Side-chain replacements in a minibinder against ribosome-recycling factor

The starting design was a 63-residue minibinder whose two helices lay against a helical face of ribosome-recycling factor from Bacteroides thetaiotaomicron. All structures and binding outcomes described here were computed, not measured.

Target sequence: MVDVKTCLDNAQEKMDMAVMYLEEALAHIRAGKASTRLLDGIRVDSYGSMVPISNVAALSTPDARSITIKPWDKSMFRAIEKAIIDSDLGIMPENNGEVIRIGIPPLTEERRRQLAKQCKAEGETAKVSVRNARRDGIDALKKAVKDGLAEDEQKNAEAKLQKIHDKYIKQIEDMLADKDKEIMTV

Starting binder sequence: SKLEEEMEVFAAFAERFAERMEERMKKVGGDEEKQKEVMAQAEEMLDIMIDMFQERMKRILQQ

Backbone model:
Amino acid sequence: MVDVKTCLDNAQEKMDMAVMYLEEALAHIRAGKASTRLLDGIRVDSYGSMVPISNVAALSTPDARSITIKPWDKSMFRAIEKAIIDSDLGIMPENNGEVIRIGIPPLTEERRRQLAKQCKAEGETAKVSVRNARRDGIDALKKAVKDGLAEDEQKNAEAKLQKIHDKYIKQIEDMLADKDKEIMTV
Amino acid sequence: SKLEEEMEVFAAFAERFAERMEERMKKVGGDEEKQKEVMAQAEEMLDIMIDMFQERMKRILQQ
């Protein structure tokens, strides 16, 4: 026999999974914000060895649309520039002799609308999963009544399950608002 | 492609799920009865993972 605590814990874990999936889905919706991680795939020739840019330079993002690369050794400027130009990044580096700067182009209005629509769709999928987890929990409580759970305990548990559900719906809405804000500021 | 993007999302999610299940297994230690409960919960939640993935795939294929 499955007790009330187990029924509620299982439902909450399923709701946690829906939120976890939404987090990954929103993280893969790229808003075009500057991040040193855009350079993770670029390798630079350093004395015959192909190494990440971070091994030979300090990387920073002074604002949302810039990446600054400061080579530890000025002799590395050309090699770093070449690696960036030869990469699939598609952005021309600017070298002033002290640093290399990469400007991240802003999103077009059309792309912003596409990303916002995608975020809304991801949020609706997560909410469906949270609602399904609540339904599964209610069904488990009904089965527990058949196995001896008191009906007043069932009703109390269903009320707790509804509160848990509402908390996760609110969390999903907050995550969508945060992502929408990110999309609108770049 | 959209299919490849959805597979990347699912893979990242599945990795986080596996890490979470490993942490729960470590907390129960060597108790075989509780290990069995964690494994049963993992199986049930794997079904949820599959349902969420299938729902997303339906949305992609309808485009």
């Amino acid at each position: 026999m499955v007790d009330v605590k187990t029924c509620l814990d299982n439902a909450q874990e399923k709701m946690d999974m829906a939120v976890m999936y939404l987090e990954e889905a929103l993280a893969h919706i790229r808003a075009g914000k500057a991040s040193t991680r855009l350079l993770d795939g670029i390798r630079v020739d350093s004395y015959g060895s192909m190494v990440p840019i971070s091994n030979v330079a300090a990387l920073s993002t002074p604002d949302a649309r810039s990446i600054t690369i400061k080579p530890w050794d000025k002799s590395m400027f050309r090699a770093i520039e070449k690696a960036i130009i030869d990469s699939d990044l598609g952005i021309m580096p600017e070298n002033n002799g002290e640093v290399i700067r990469i400007g991240i182009p802003p999103l077009t209005e059309e792309r912003r609308r596409q990303l916002a629509k995608q975020c809304k769709a991801e949020g609706e999928t997560a909410k469906v999963s949270v609602r399904n987890a609540r339904r599964d929990g209610i069904d488990a409580l009904k089965k527990a009544v058949k196995d001896g759970l008191a009906e007043d305990e069932q009703k109390n548990a269903e009320a707790k399950l509804q509160k848990i559900h509402d908390k996760y719906i609110k969390q999903i809405e907050d995550m969508l608002a945060d992502k929408d804000k990110e999309i609108m500021t770049v | 492609s959209k299919l490849e993007e959805e597979m990347e999302v699912f893979a990242a999610f599945a990795e986080r799920f596996a890490e979470r299940m490993e942490e729960r297994m470590k907390k129960v230690g060597g108790d075989e009865e509780k290990q069995k409960e964690v494994m049963a919960q993992a199986e049930e939640m794997l079904d949820i993972m599959i349902d969420m993935f299938q729902e997303r795939m339906k949305r992609i294929l309808q485009q």

Binder V9 and F13 on the first helix, with I48 and M52 on the second, covered a largely nonpolar strip centred on target M17, M20 and Y21. Around it, binder arginines 16, 20, 24 and 56 paired with acidic target residues. Each design was made from, and compared with, the best so far, called the template.

(1) F17M replaced a first-helix phenylalanine that rested on target M17. The design outperformed the template in silico by a wide margin. The new methionine touched both target M17 and M20, probably because a flexible chain fitted between them better than a rigid ring. F17M was carried forward.

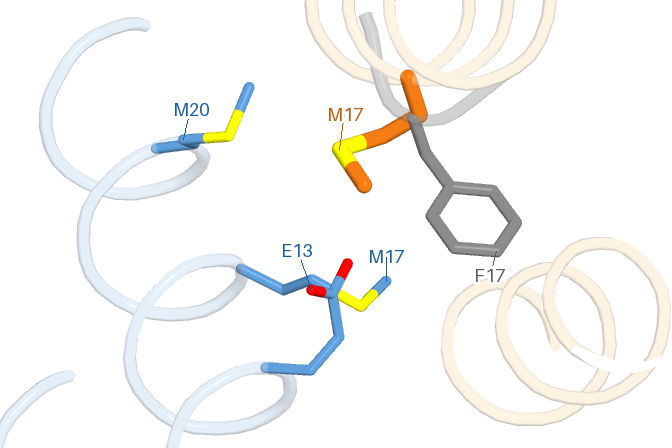
F17M beside target E13, M17 and M20, with the old side chain gray, the new one orange and target residues blue. In every panel, a dashed line is a polar contact in that particular model; the text goes by what most predictions agree on, which may be fewer bonds.

(2) F10K, M17F, R24N and E44S were combined. Binder F10 had lain against target Y21, binder M17 against target M17 and M20, and R24 had paired with target E13, while E44 grazed target N10. The modelled interaction became much weaker. S44 hydrogen-bonded to target K14, but K10 scarcely reached Y21, F17 missed M20, and N24 lost the salt bridge. Undoing the earlier gain probably contributed, although no replacement was isolated.

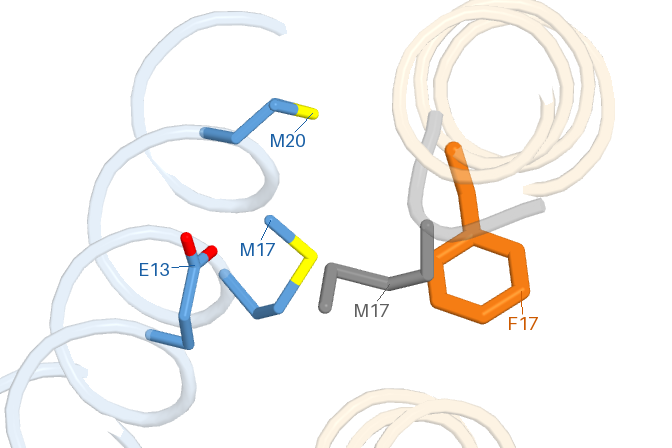
M17F with target E13, M17 and M20.

(3) R59E reversed a charge late in the second helix, where the arginine only brushed target T125. Predicted binding was essentially unchanged, and the template was kept. The glutamate made no lasting contact, suggesting that this peripheral position contributed little in this template.

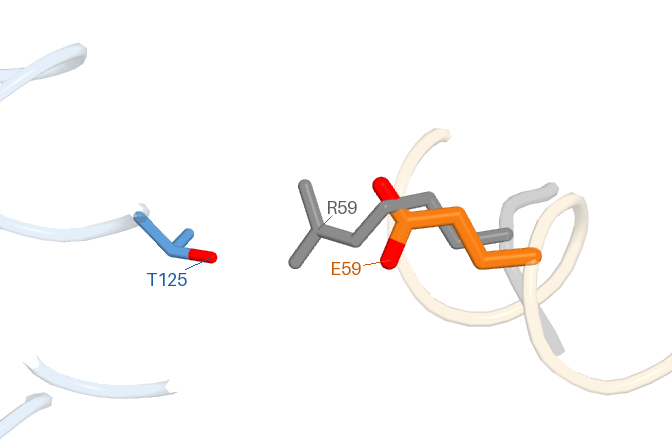
R59E near target T125.

(4) M52A shortened a second-helix side chain that packed against target Y21. This design severely underperformed in silico, and no reliable bound pose emerged. Alanine presumably left a gap beside the tyrosine ring, where the interface needed nonpolar bulk.

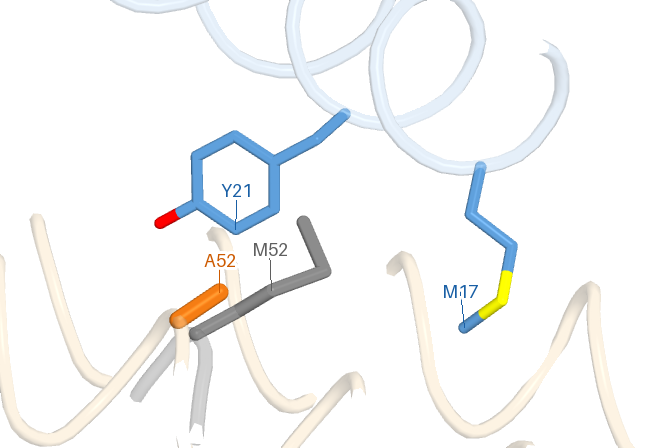
M52A overlaid on the template's pose, with target M17 and Y21.

(5) E8A, F13V, I48A and M52L were introduced together. Binder E8 had skimmed target H28, F13 had covered target M17, M20 and Y21, I48 had met target K14 and M17, and M52 had met Y21. The design roughly matched the template in silico and was not adopted. A8 stayed marginal and A48 nearly lost contact, but V13 kept the phenylalanine's partners and added target E24, while L52 reached target M17, Y21 and S129. Gains and losses may have cancelled, with leucine supplying bulk that alanine at 52 had lacked.

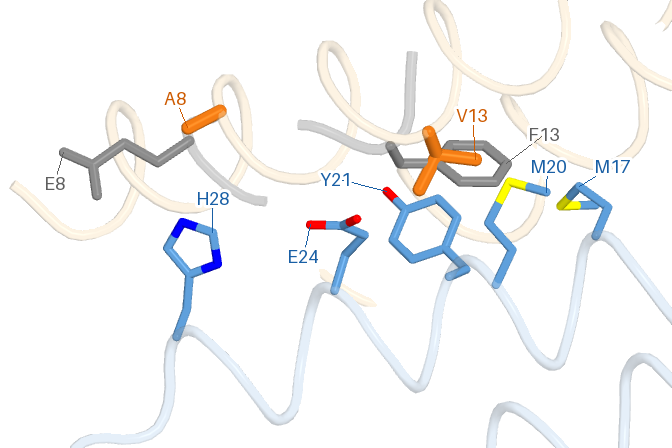
F13V and E8A with target M17, M20, Y21, E24 and H28.

(6) V9W, F10T, R56L and R59Y altered both helices. Binder V9 had nestled among target Y21, E24, A25 and H28, and F10 against Y21. R56 had packed against and hydrogen-bonded to Y21 while pairing with target E122, and R59 had brushed target T125. The modelled interaction weakened sharply, leaving no dependable pose. Tryptophan may have overfilled the valine's site, and leucine could not form a salt bridge, but these effects were not separated.

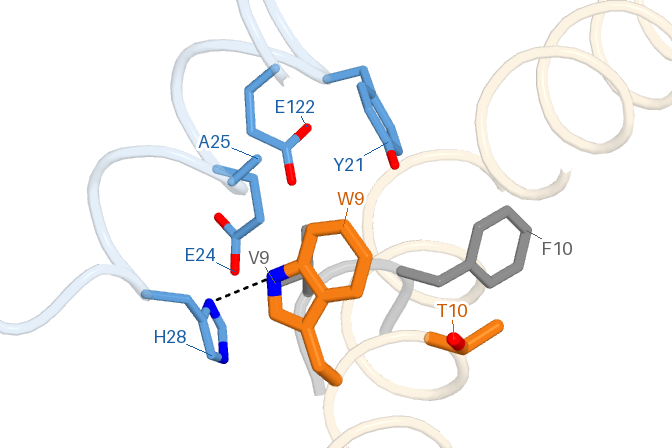
V9W and F10T with target Y21, E24, A25, H28 and E122.

(7) R24Y replaced the first-helix arginine that formed a salt bridge with target E13. The design underperformed the template in silico. Tyrosine found no stable partner, so the lost charge pair was the likely cost.

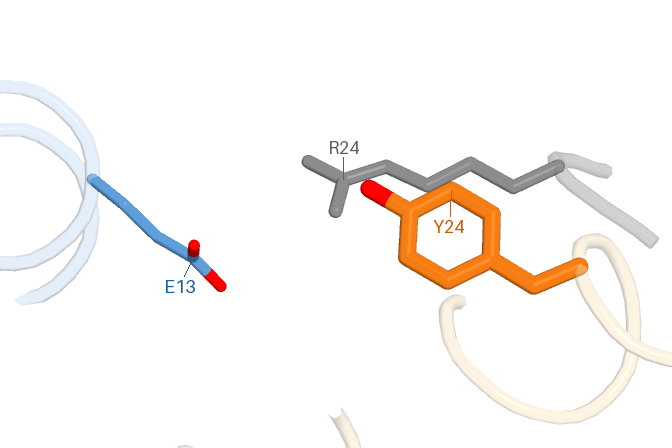
R24Y near target E13.

(8) R20K exchanged one basic residue for another at a position that paired with target E13 and D16 and leaned on target M20. The modelled interaction held about level, and the template stayed. Lysine retained only the E13 salt bridge, implying that the arginine's other contacts were dispensable.

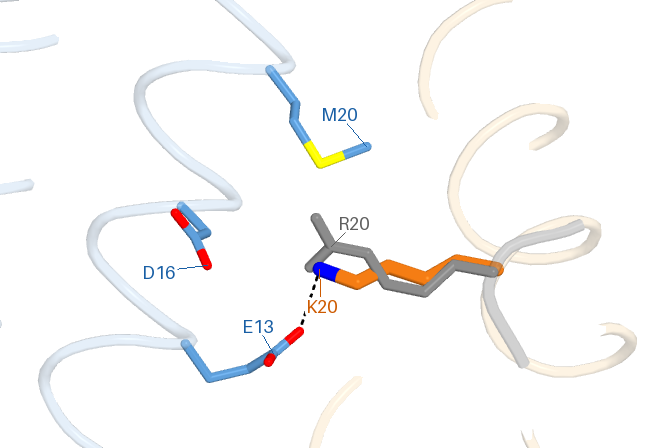
R20K with target E13, D16 and M20.

(9) R16Y replaced an arginine that lay along target M20 and E24 and formed salt bridges with target E23 and E24. In silico, the design fell far below the template and could not be placed with confidence. A neutral ring was probably a poor substitute for a long, positively charged chain beside these glutamates.

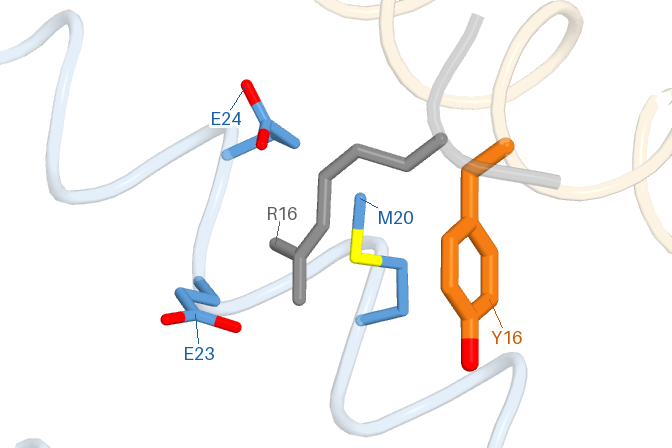
R16Y with target M20, E23 and E24.

(10) A12G, F13L, E44V and R56K were tested together. Binder A12 had touched target E24, F13 the nonpolar strip, E44 the fringe of target N10, and R56 target Y21 and E122. The modelled interaction got weaker. L13 kept its partners, V44 met target K14, and K56 held the salt bridge without the Y21 hydrogen bond. However, G12 barely reached E24, and binder M17 lost both target methionines. Glycine may have loosened the first helix, though the cause was not isolated.

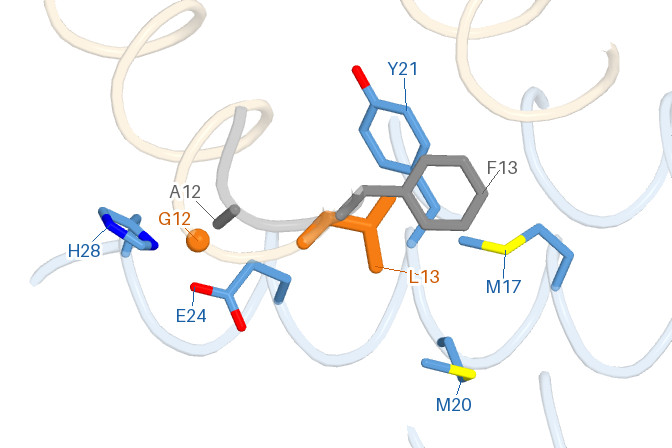
F13L and A12G with target M17, M20, Y21, E24 and H28.

(11) R56K was next made alone, replacing the arginine that engaged target Y21 and E122. This design outperformed the template in silico. Lysine gave up the hydrogen bond to Y21 but kept the packing and salt bridge and added target T125, while binder M52 gained target A18. The slimmer chain may have let the second helix seat more closely, and the previous setback probably came from the accompanying replacements. R56K joined the template.

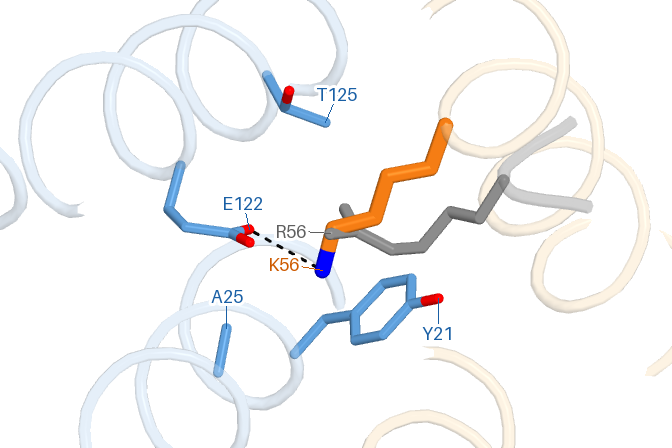
R56K with target Y21, A25, E122 and T125.

(12) A12N, M45L, I50L and R59E were combined. Binder A12 had touched target E24, M45 had packed against target E13 and M17, and I50 had no regular target contact. In this template, R59 hydrogen-bonded to target T125 and the backbone of target A121. The modelled interaction was greatly weakened. N12 still met E24, L45 traded E13 for target K14, and neither L50 nor E59 engaged the target. Binder M52 and K56 also lost packing. R59E, neutral earlier, may have cost more now that it removed hydrogen bonds, but the other replacements could also have been responsible.

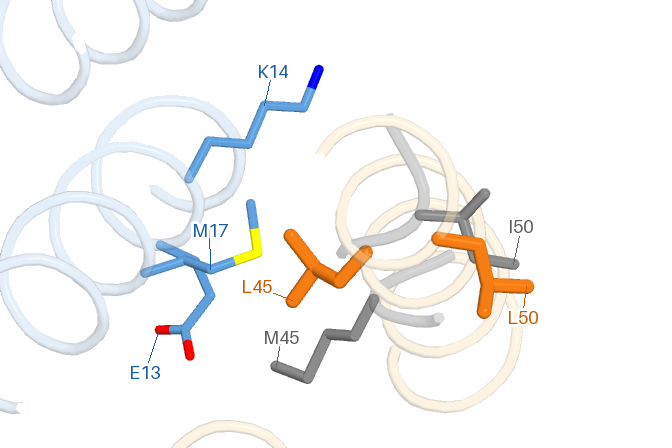
M45L and I50L with target E13, K14 and M17.

(13) E6Q, A12D, R20K and I48F were made together. Binder E6 had hydrogen-bonded to target Y21 while sitting near the like-charged target E122, and A12 had touched target E24. R20 had contacted target E13, D16 and M20, and I48 target K14 and M17. The modelled interaction grew stronger. F48 kept the isoleucine's partners and extended to target S129, N132 and A133. Q6 lost the hydrogen bond but removed the like-charge pairing, D12 hydrogen-bonded to target H28 despite lying near acidic E24, and K20 kept only M20. Broader packing and reduced repulsion at E122 were plausible contributors, though neither was tested alone. All four replacements were carried forward.

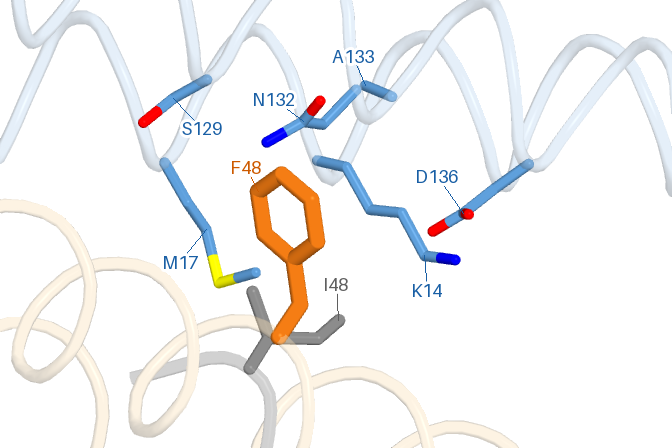
I48F with target K14, M17, S129, N132, A133 and D136.

(14) F10Q, R24M, Q41E and E44D followed. Binder F10 had rested on target Y21, R24 had paired with target E13, Q41 had hydrogen-bonded to target N10, and E44 had both packed against and paired with target K14. The design underperformed markedly in silico. Q10 added a hydrogen bond to Y21, but M24 lost contact, E41 barely reached N10, and D44 kept only its salt bridge. Losing the E13 pairing probably accounted for part of the decline, as with R24Y.

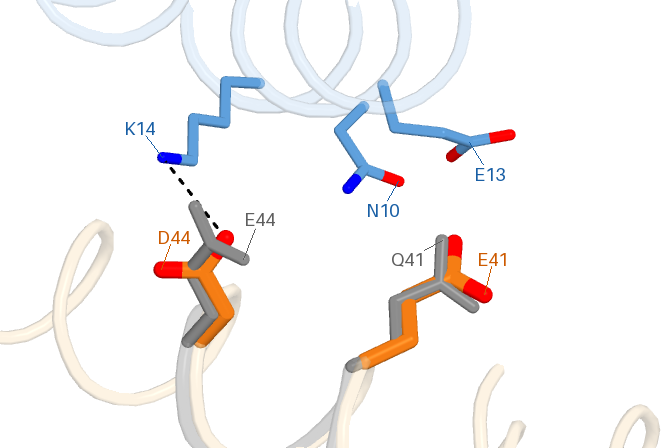
E44D and Q41E with target N10, E13 and K14.

(15) E8R, F10Y, F13Y and E55K were combined. Binder E8 had skimmed target H28, F10 had touched target Y21, F13 had covered target M17, M20, Y21 and E24, and E55 had rested on target V128. The modelled interaction was far weaker. R8 and K55 only grazed target D40 and N132, respectively, and Y10 stayed on Y21. Y13 lost E24 and hydrogen-bonded to the backbone of target M17. Burying a hydroxyl in the nonpolar strip may have been costly, but the contacts did not clearly explain so large a drop.

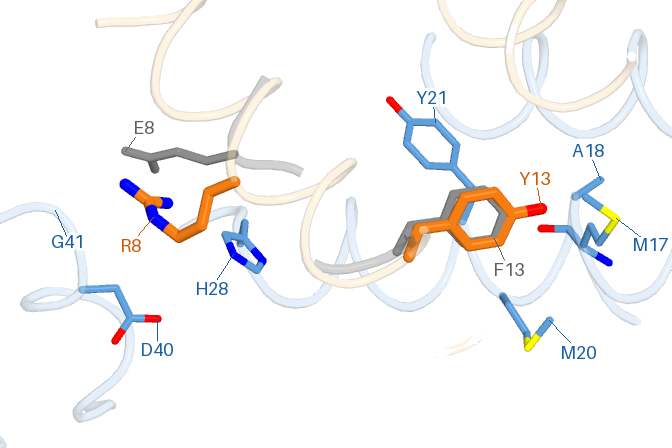
F13Y and E8R with target M17, A18, M20, Y21, H28, D40 and G41.

(16) Q6R, F13Y, M45F and F48I were introduced together. Binder Q6 had brushed target E122, F13 had covered the strip, M45 had touched target N10, E13, K14 and M17, and F48 had spanned from target K14 to A133. The design underperformed heavily in silico, with no trustworthy pose. The hydroxyl at 13, a rigid ring at 45 and reduced reach at 48 were all possible causes.

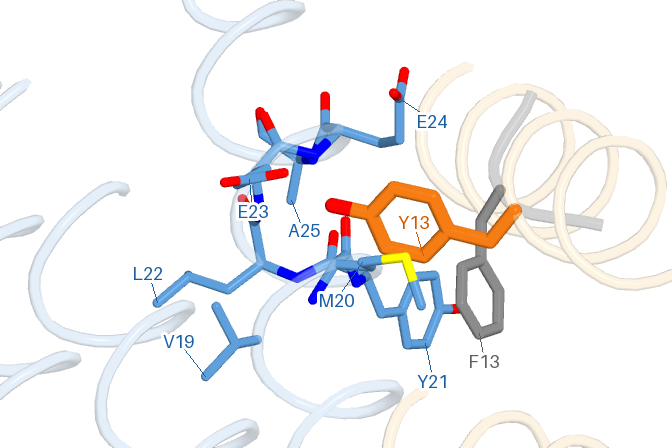
F13Y overlaid on the template's pose, with target V19 through A25.

Design 13 was the best overall, carrying E6Q, A12D, F17M, R20K, I48F and R56K. It far outperformed the starting design in silico, and its interface was predicted with confidence.

Final binder sequence: SKLEEQMEVFADFAERMAEKMEERMKKVGGDEEKQKEVMAQAEEMLDFMIDMFQEKMKRILQQ

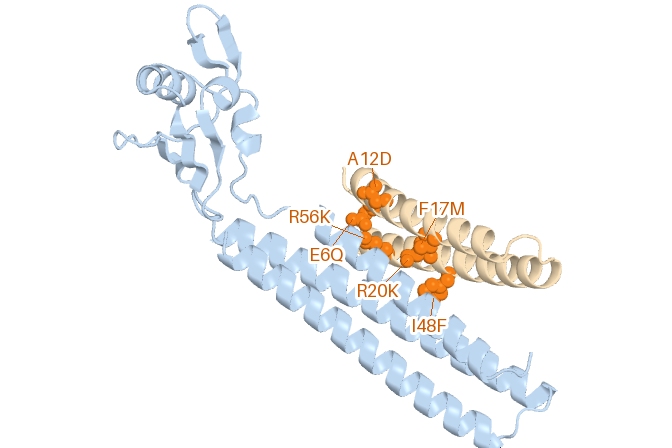
The final complex, with the target pale blue, the binder pale orange and side chains differing from the start as orange spheres.

The predictions favored nonpolar coverage of target M17, M20 and Y21, ringed by complementary charges. Single replacements supported methionine over phenylalanine at binder 17, a substantial nonpolar chain at 52, arginine at 16 facing target E23 and E24, arginine at 24 facing target E13, and lysine over arginine at 56 facing target E122. Binder 20 accepted either basic residue. Evidence from combined replacements, which was less certain, favored a compact residue at 9, phenylalanine at 10 and 48, a nonpolar residue at 13 and methionine at 45. The predictions argued most clearly against shrinking 52 to alanine or exchanging the arginines at 16 and 24 for tyrosine, and more tentatively against glycine at 12 or tyrosine at 13.